User: The target is a HicA family toxin from a type II toxin-antitoxin system of Burkholderia cepacia.

Target sequence: MKTKHARTLSAIYTKPTLGGIVFADIEALVVALGGSIHEGAGSRIAFELNGTRRYLHRPHPGKEAKRYQVEDVRDWFNEMGIKP

Starting nanobody, numbered sequentially along the chain: QVQLVESGGGSVQAGGSLRLSCAASGTISSFFLVGWFRQAPGKEREGVAALIIGIEIGYYADSVKGRFTVSLDNAKNTVYLQMNSLKPEDTALYYCAATKKKPSHYLRPSNYDYWGQGTQVTVSA

This is the structural model for those sequences.
């Protein structure tokens, strides 16, 4: 049985891009991969993993990632070599 | 304490496949990361692929993306490297390595604490 993190990664790679992925689940996946979450001003955050960073805003209102954010994270993971 | 033993190396023609095994004497689930490295004669050891054990997600060097796959058989305490579409430039001594710590980068040899002795892979044109 796949873990929740493995399901989140699969969901990030689903095309067409899903609109229902909870942003906090993406954060948890980054931490499970050995990365860090860095808080900035307001809704700003940075994900750090394998010596690279990606800058995002937590969704407001709501808790679901915008489709463009999912695509950005997907592109970042693909560039690094992290695949489902 | 913990010993890692690679097996499954050999000689194949270009385009062929091999599966390497990394068997751990201790509990493999105690590691955060198991990585595969290779070293060709006269070259530095380079990272090939790694598996984050707890979530079974793989990470791959650009040179092997789409050709190599890492996986875990937790019951057999073994990590596998499936190597497909092999090329002569894949010829090297292949090592598995492991760490219990979250590394700054998955494919840097200095981030790994436990090493196997290696298994030879030779790919002829």
């Amino acid at each position: 049985m796949k873990t929740k993190h493995a399901r989140t990664l699969s969901a990030i790679y689903t095309k067409p891009t899903l609109g229902g992925i909870v942003f906090a689940d993406i954060e948890a996946l980054v931490v499970a991969l050995g990365g860090s979450i860095h808080e900035g001003a307001g809704s700003r955050i940075a994900f750090e993993l394998n010596g690279t960073r990606r800058y995002l805003h937590r969704p407001h209102p709501g808790k679901e990632a915008k489709r463009y954010q999912v695509e950005d994270v997907r592109d970042w993971f693909n560039e690094m070599g992290i695949k489902p | 304490q913990v010993q890692l033993v690679e097996s499954g190396g050999g000689s194949v023609q270009a385009g062929g496949s091999l599966r390497l095994s990394c068997a751990a004497s201790g509990t493999i689930s105690s590691f955060f990361l198991v990585g595969w490295f290779r070293q060709a004669p006269g070259k530095e050891r380079e990272g090939v692929a790694a598996l984050i054990i707890g979530i079974e997600i793989g990470y791959y060097a650009d040179s092997v993306k789409g050709r190599f796959t890492v996986s875990l058989d937790n019951a057999k305490n073994t990590v596998y490297l499936q190597m497909n579409s092999l090329k002569p430039e894949d010829t090297a001594l292949y090592y598995c390595a492991a760490t219990k710590k979250k590394p700054s980068h998955y494919l840097r040899p200095s981030n790994y604490d436990y090493w196997g002795q290696g298994t030879q892979v030779t790919v002829s044109a």

Advisor: All structures and binding effects here are computed estimates that only experiments could confirm.

User: Label the binder's I52->E + Y106->R variant as a predicted gain, loss or neutral for binding.

Advisor: A large predicted loss, with no reliable pose. In CDR2, I52 grazes target A32 and L33. In CDR3, Y106 lies against target N50 and I82 and hydrogen-bonds to N50 and the L33 backbone. Charges may suit this largely nonpolar patch poorly, though neither swap is tested alone. The starting design remains the parent sequence, the best so far.

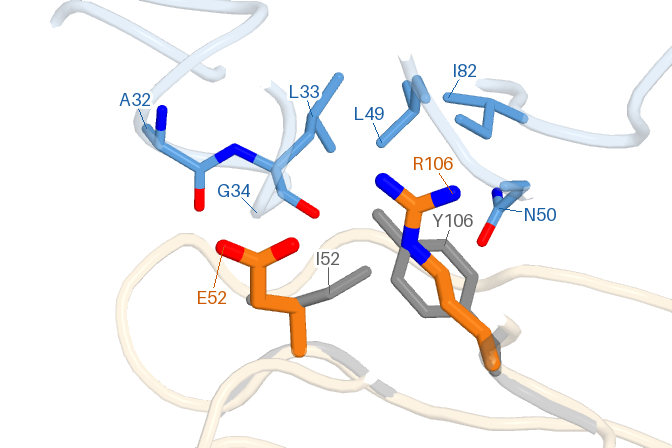
Y106->R and I52->E are laid onto the earlier pose near target L33, N50 and I82, with old side chains gray, new ones orange and target residues blue. Only one of the repeated predictions is pictured each time, with dashes for its possible hydrogen bonds; the text counts only contacts that most of the models share.

User: Would I57->M + Y106->T be expected to bind less well than the parent sequence?

Advisor: Yes, far less well, and no convincing pose emerges. I57 in CDR2 rests on the target's helical residues L9 and L33. Methionine is more flexible and threonine lacks the reach of Y106, so either could loosen the fit. Neither is kept.

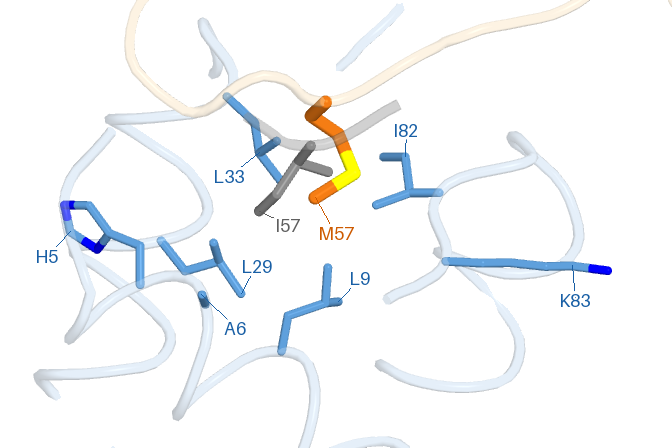
I57->M is shown with target H5, A6, L9 and L33.

User: How would Y59->D + Y106->H change the binder's modelled engagement with the target?

Advisor: It strengthens modelled engagement, giving a new parent sequence. Y59 in CDR2 covers target N50, M80, G81 and I82, whereas D59 keeps I82 and hydrogen-bonds to N50. H106 retains tyrosine's hydrogen bonds and settles against target L33. Binder S104 also gains contact with target L49 and a backbone hydrogen bond to N50. The smaller ring may let CDR3 sit closer, but the swaps share the credit.

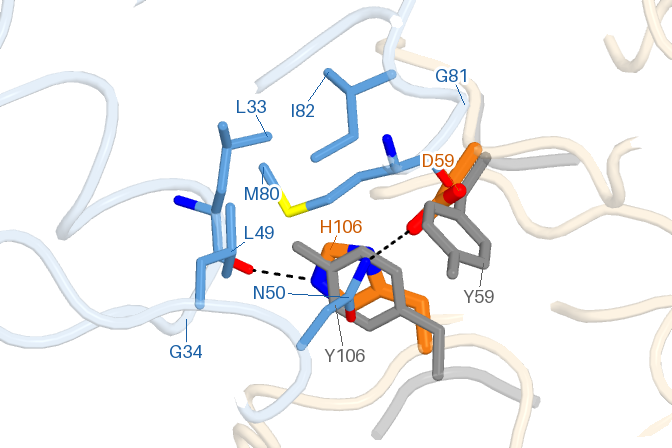
Y106->H and Y59->D are shown with target L33, N50, M80 and I82.

User: Does H106->Y make the binder bind better in the predictions?

Advisor: No, predicted binding is far worse, with no dependable pose. This reversal isolates position 106: while D59 is present, histidine is strongly preferred, perhaps because it fits more snugly between target L33 and N50. H106 stays.

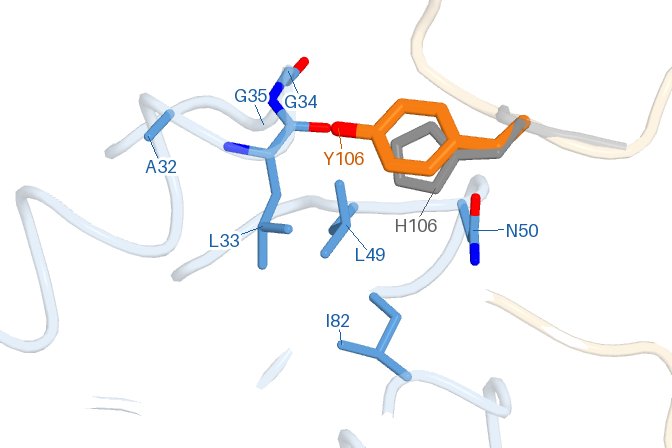
H106->Y is laid onto the earlier pose near target L33, L49, N50 and I82.

User: Tell me what G58->S + H105->F does to predicted affinity.

Advisor: It lowers predicted affinity sharply, leaving the pose uncertain. G58 in CDR2 pairs its backbone with target K83, and H105 in CDR3 leans on target N50. Those contacts don't reveal why the pair fails, and the parent sequence stands.

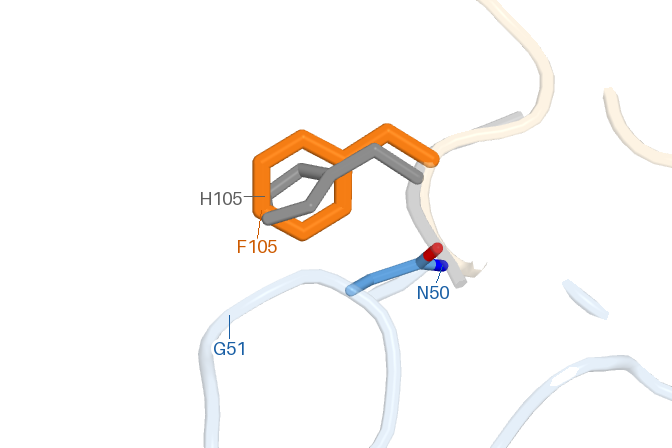
H105->F is shown with target N50 and G51.

User: Is S104->E a predicted gain, loss or neutral?

Advisor: A large predicted loss, so S104 stays. Serine touches target L49 while its backbone bonds to N50. The glutamate variant has no trustworthy pose, possibly because a long, charged side chain is hard to accommodate so close to the target's strand.

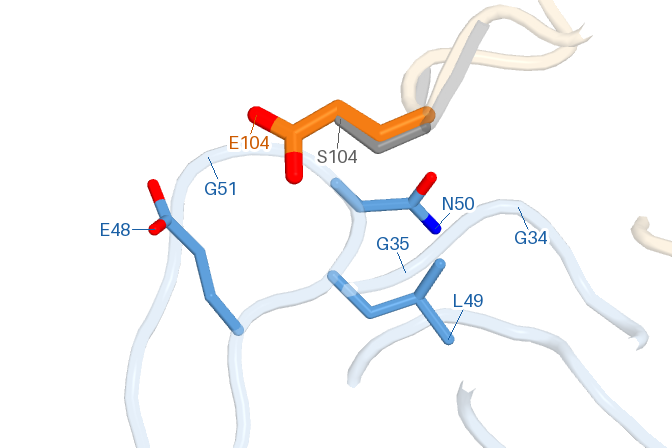
S104->E is shown with target E48, L49 and N50.

User: Would I52->F + H105->F be expected to bind less well than the parent sequence?

Advisor: Yes, less well, and the pair is dropped. F52 meets target L33 as isoleucine does, and F105 extends from target N50 to G51. Binder I57 picks up target A6, while contact with target L49 passes from binder S104 to H106. These contacts don't explain the decline.

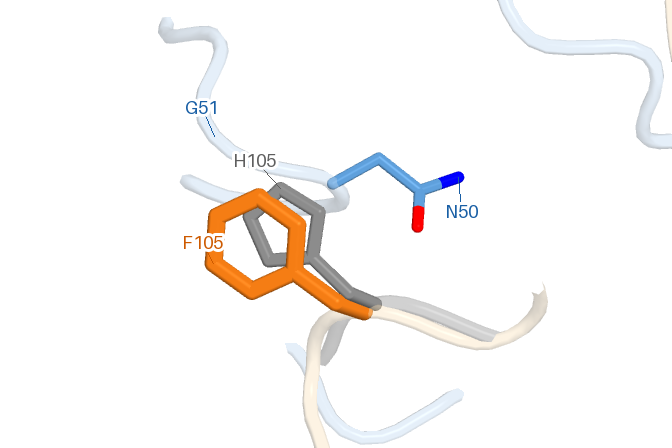
H105->F is shown beside target N50 and G51.

User: How would I52->F + G58->S + D59->Y + H105->F change modelled engagement?

Advisor: It strengthens modelled engagement, and all four swaps carry forward. F52 now bridges target L33 and I82. S58 keeps the backbone pairing with target K83 and adds a side-chain hydrogen bond to that backbone. Y59 again covers target N50 and M80 through I82, bonding to the M80 backbone, while F105 spans N50 and G51. Binder Y60 also gains target K83, and H106 takes over L49 from S104 and adds a bond to N50.

Only S58 and Y59 separate this from the previous step, so together they turn a loss into a gain, perhaps by securing CDR2 along the target's C-terminal loop.

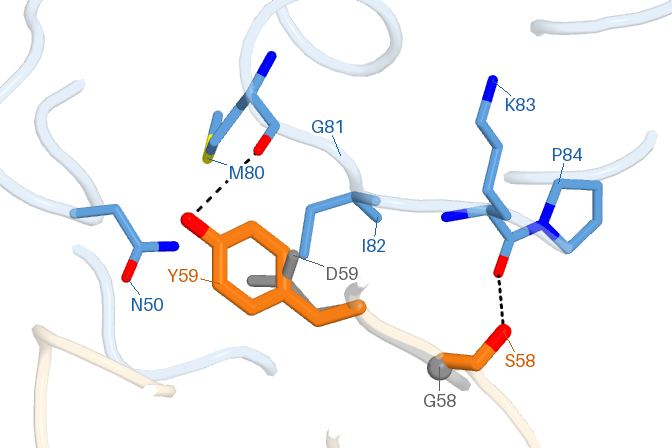
D59->Y and G58->S are shown with target N50, M80, I82 and K83.

User: Does F32->W + E56->P + S58->T + F105->W improve predicted binding?

Advisor: No, predicted binding is far worse, with no settled pose. F32 in CDR1 rests on target L33, and E56 in CDR2 only skims the target's chain ends. Tryptophans could crowd L33 and N50, while proline or threonine could disturb the pairing of binder position 58 with target K83. The causes can't be separated, and nothing is kept.

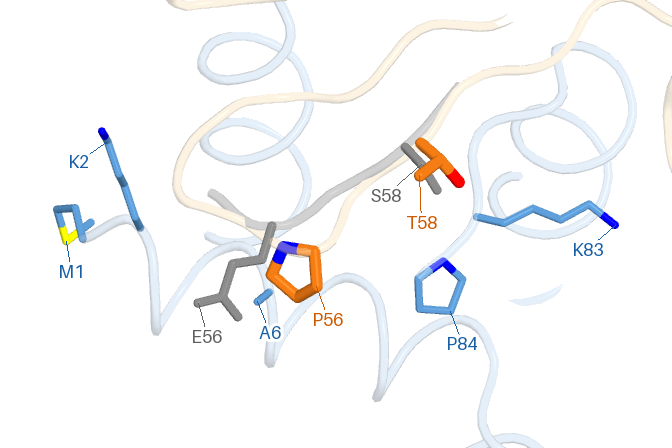
S58->T and E56->P are shown with target M1, K2, K83 and P84.

User: Tell me what F105->D does to predicted affinity.

Advisor: It lowers predicted affinity greatly. The F105 ring lies across target N50 and G51, whereas aspartate hardly reaches N50. Binder F52 also loses target I82, and H106 no longer nestles against L33. This single swap suggests that the ring helps seat other interface residues too, so F105 stays.

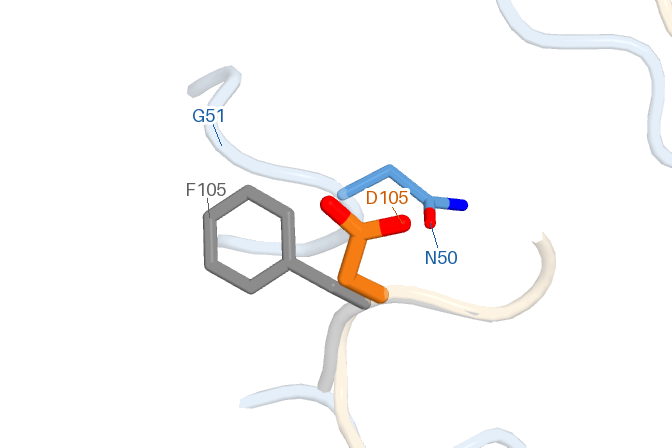
F105->D is shown with target N50 and G51.

User: Label S58->D + S104->G as a predicted gain, loss or neutral.

Advisor: A large predicted loss, without a credible pose. Aspartate cannot donate the hydrogen bond that S58 gives the target K83 backbone, and glycine may slacken CDR3 where it pairs with target N50. Either could be responsible, and both serines remain.

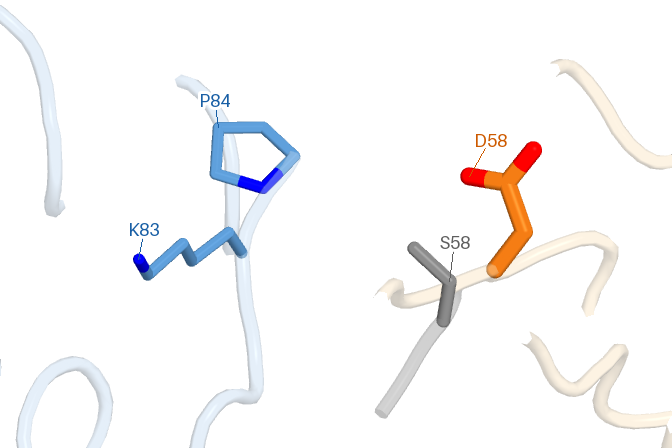
S58->D is shown with target K83 and P84.

User: Would S58->I + S104->F be expected to bind less well than the parent sequence?

Advisor: Yes, far less well, and the binder cannot be placed reliably. Both serines sit where binder and target backbones meet, at target K83 and N50 respectively. Bulky side chains might push those backbones apart, and isoleucine also lacks the hydroxyl. The parent sequence is unchanged.

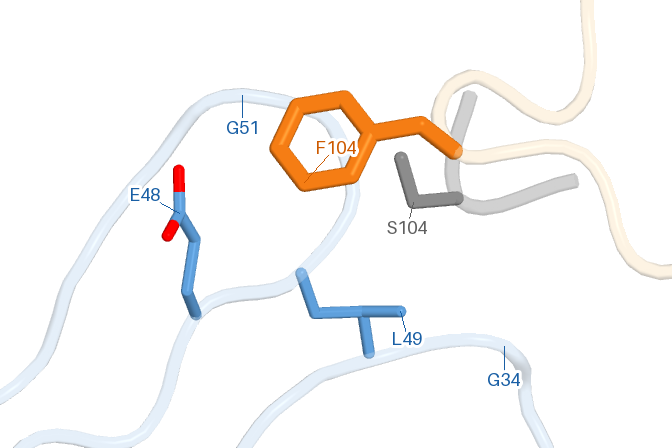
S104->F is shown with target G34, E48, L49 and G51.

User: How would I55->L change modelled engagement?

Advisor: It strengthens modelled engagement, and L55 joins the parent sequence. In CDR2, I55 touches target H5, A32 and L33, while leucine keeps only H5 and A32. The contacts don't account for the gain, though leucine's different branching may fit these helices with less strain.

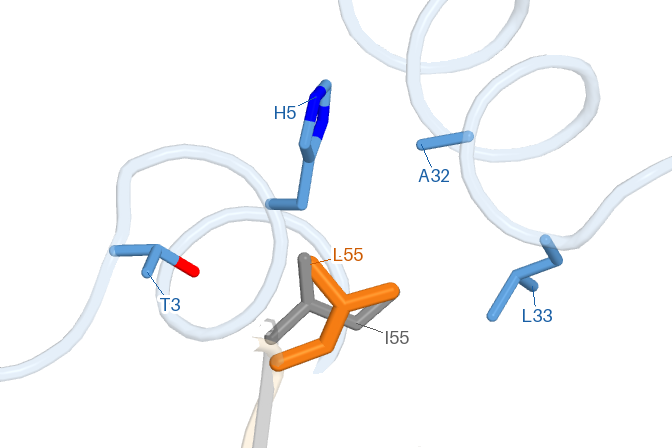
I55->L is shown with target T3, H5, A32 and L33.

User: Does S58->T + Y59->P + K102->Y + S104->V raise predicted binding?

Advisor: No, predicted binding falls steeply, and the pose is unresolved. Proline removes the Y59 ring and its bond to the target M80 backbone. Tyrosine replaces the CDR3 lysine that lies along target A32 and G34 and bonds to the V31 backbone. Both serines become branched as well. No single swap can be blamed, and all are discarded.

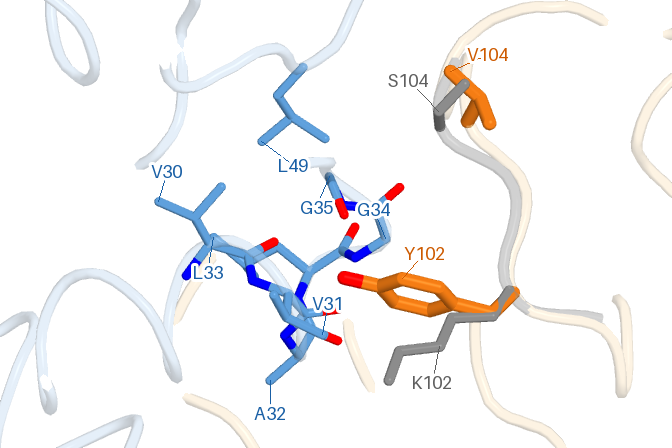
K102->Y and S104->V are laid onto the earlier pose near target V31, A32, G34 and L49.

User: Tell me what G54->E + T99->V does to predicted affinity.

Advisor: It lowers predicted affinity a great deal, so neither is kept. Position 54 in CDR2 only brushes target T3 before and after, and position 99 in CDR3 makes no lasting contact. Binder K102 loses target A32, but that hardly explains so large a drop. Altered loop shape is one possibility.

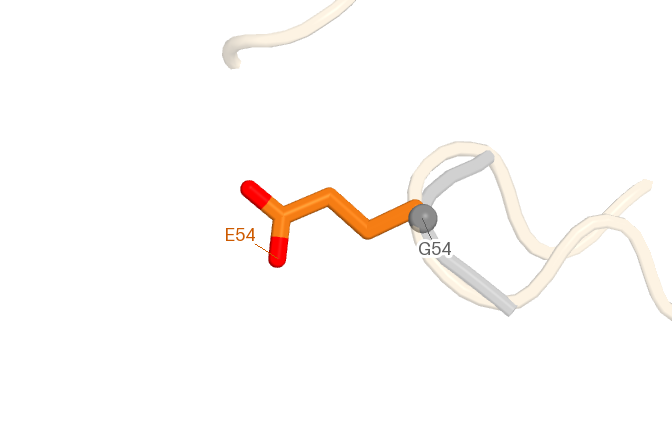
G54->E is shown with no target residue close enough to draw.

User: Is E56->Y + P103->Y a predicted gain, loss or neutral?

Advisor: A predicted loss, and the parent sequence stands. Y56 only skims the target's chain ends, much as glutamate does, and Y103 in CDR3 stays at the fringe of target L33 and G34. Neither ring gains a firm contact, and losing proline may cost the loop some rigidity.

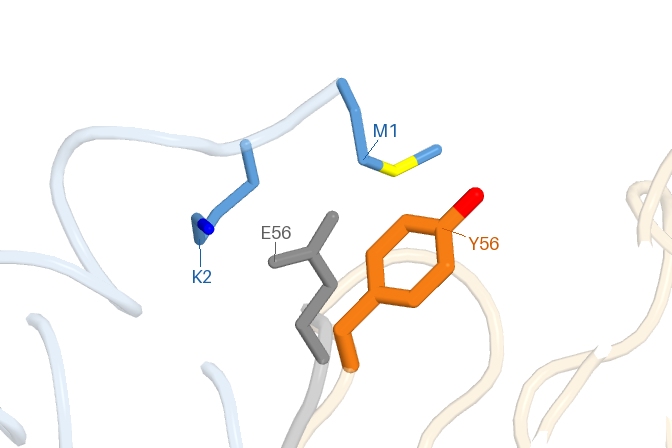
E56->Y is shown with target M1 and K2.

User: Would F52->S + G54->R be expected to bind less well than the parent sequence?

Advisor: Yes, far less well, and the binder adopts a different pose. F52 bridges target L33 and I82, but neither S52 nor R54 holds a steady contact. Losing that hydrophobic bridge is a plausible cause, although replacing G54 may also matter. Both swaps are rejected.

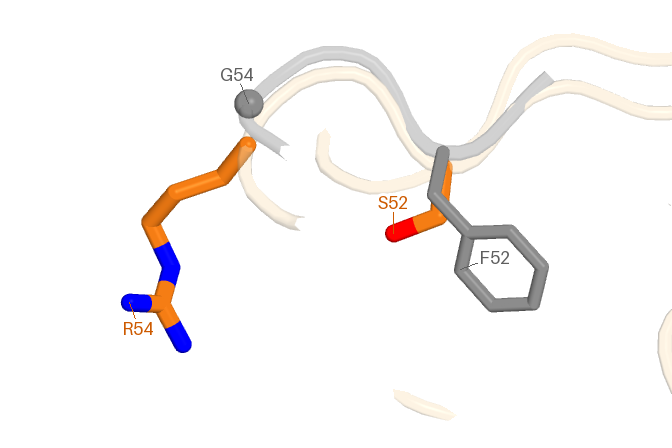
F52->S and G54->R are shown with the old binder laid onto the new pose and no target residue close enough to draw.

User: Which design is best overall?

Advisor: The parent sequence carrying I52->F + I55->L + G58->S + H105->F + Y106->H. It is predicted to bind far better than the start, with moderate confidence in its interface.

Final sequence: QVQLVESGGGSVQAGGSLRLSCAASGTISSFFLVGWFRQAPGKEREGVAALFIGLEISYYADSVKGRFTVSLDNAKNTVYLQMNSLKPEDTALYYCAATKKKPSFHLRPSNYDYWGQGTQVTVSA

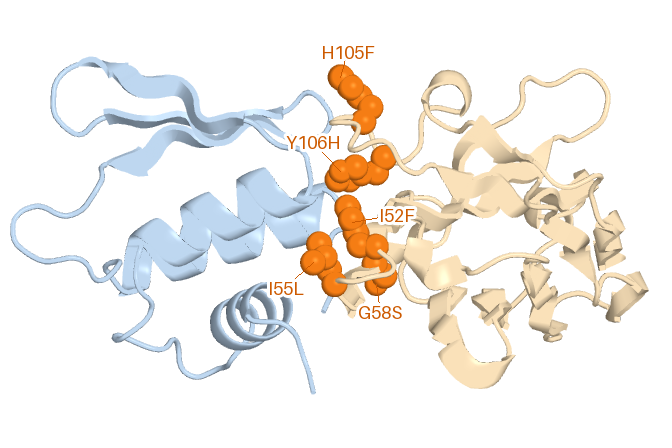
The final complex shows the target in pale blue, the binder in pale orange and side chains that differ from the start as orange spheres.

User: What does this target want from a binder?

Advisor: The predictions favor hydrophobic cover for the patch around target L33, supplied by binder F32, F52 and I57, with L55 against target H5 and A32. Along the target's C-terminal stretch, they favor S58 and Y59 together, supported by framework Y60 and K65, all hydrogen-bonding to the target's backbone. Around target N50, they favor a small serine at binder 104, an aromatic ring at 105 and histidine at 106, with K102 reaching the target V31 backbone.

Single swaps argue against an acidic side chain at 104 or 105, and against tyrosine at 106 alongside D59. Combined swaps caution, less firmly, against a polar residue at 52, bulk at 58 or 104, and replacing G54. Context matters throughout: F52 and F105 come out ahead only when S58 and Y59 accompany them.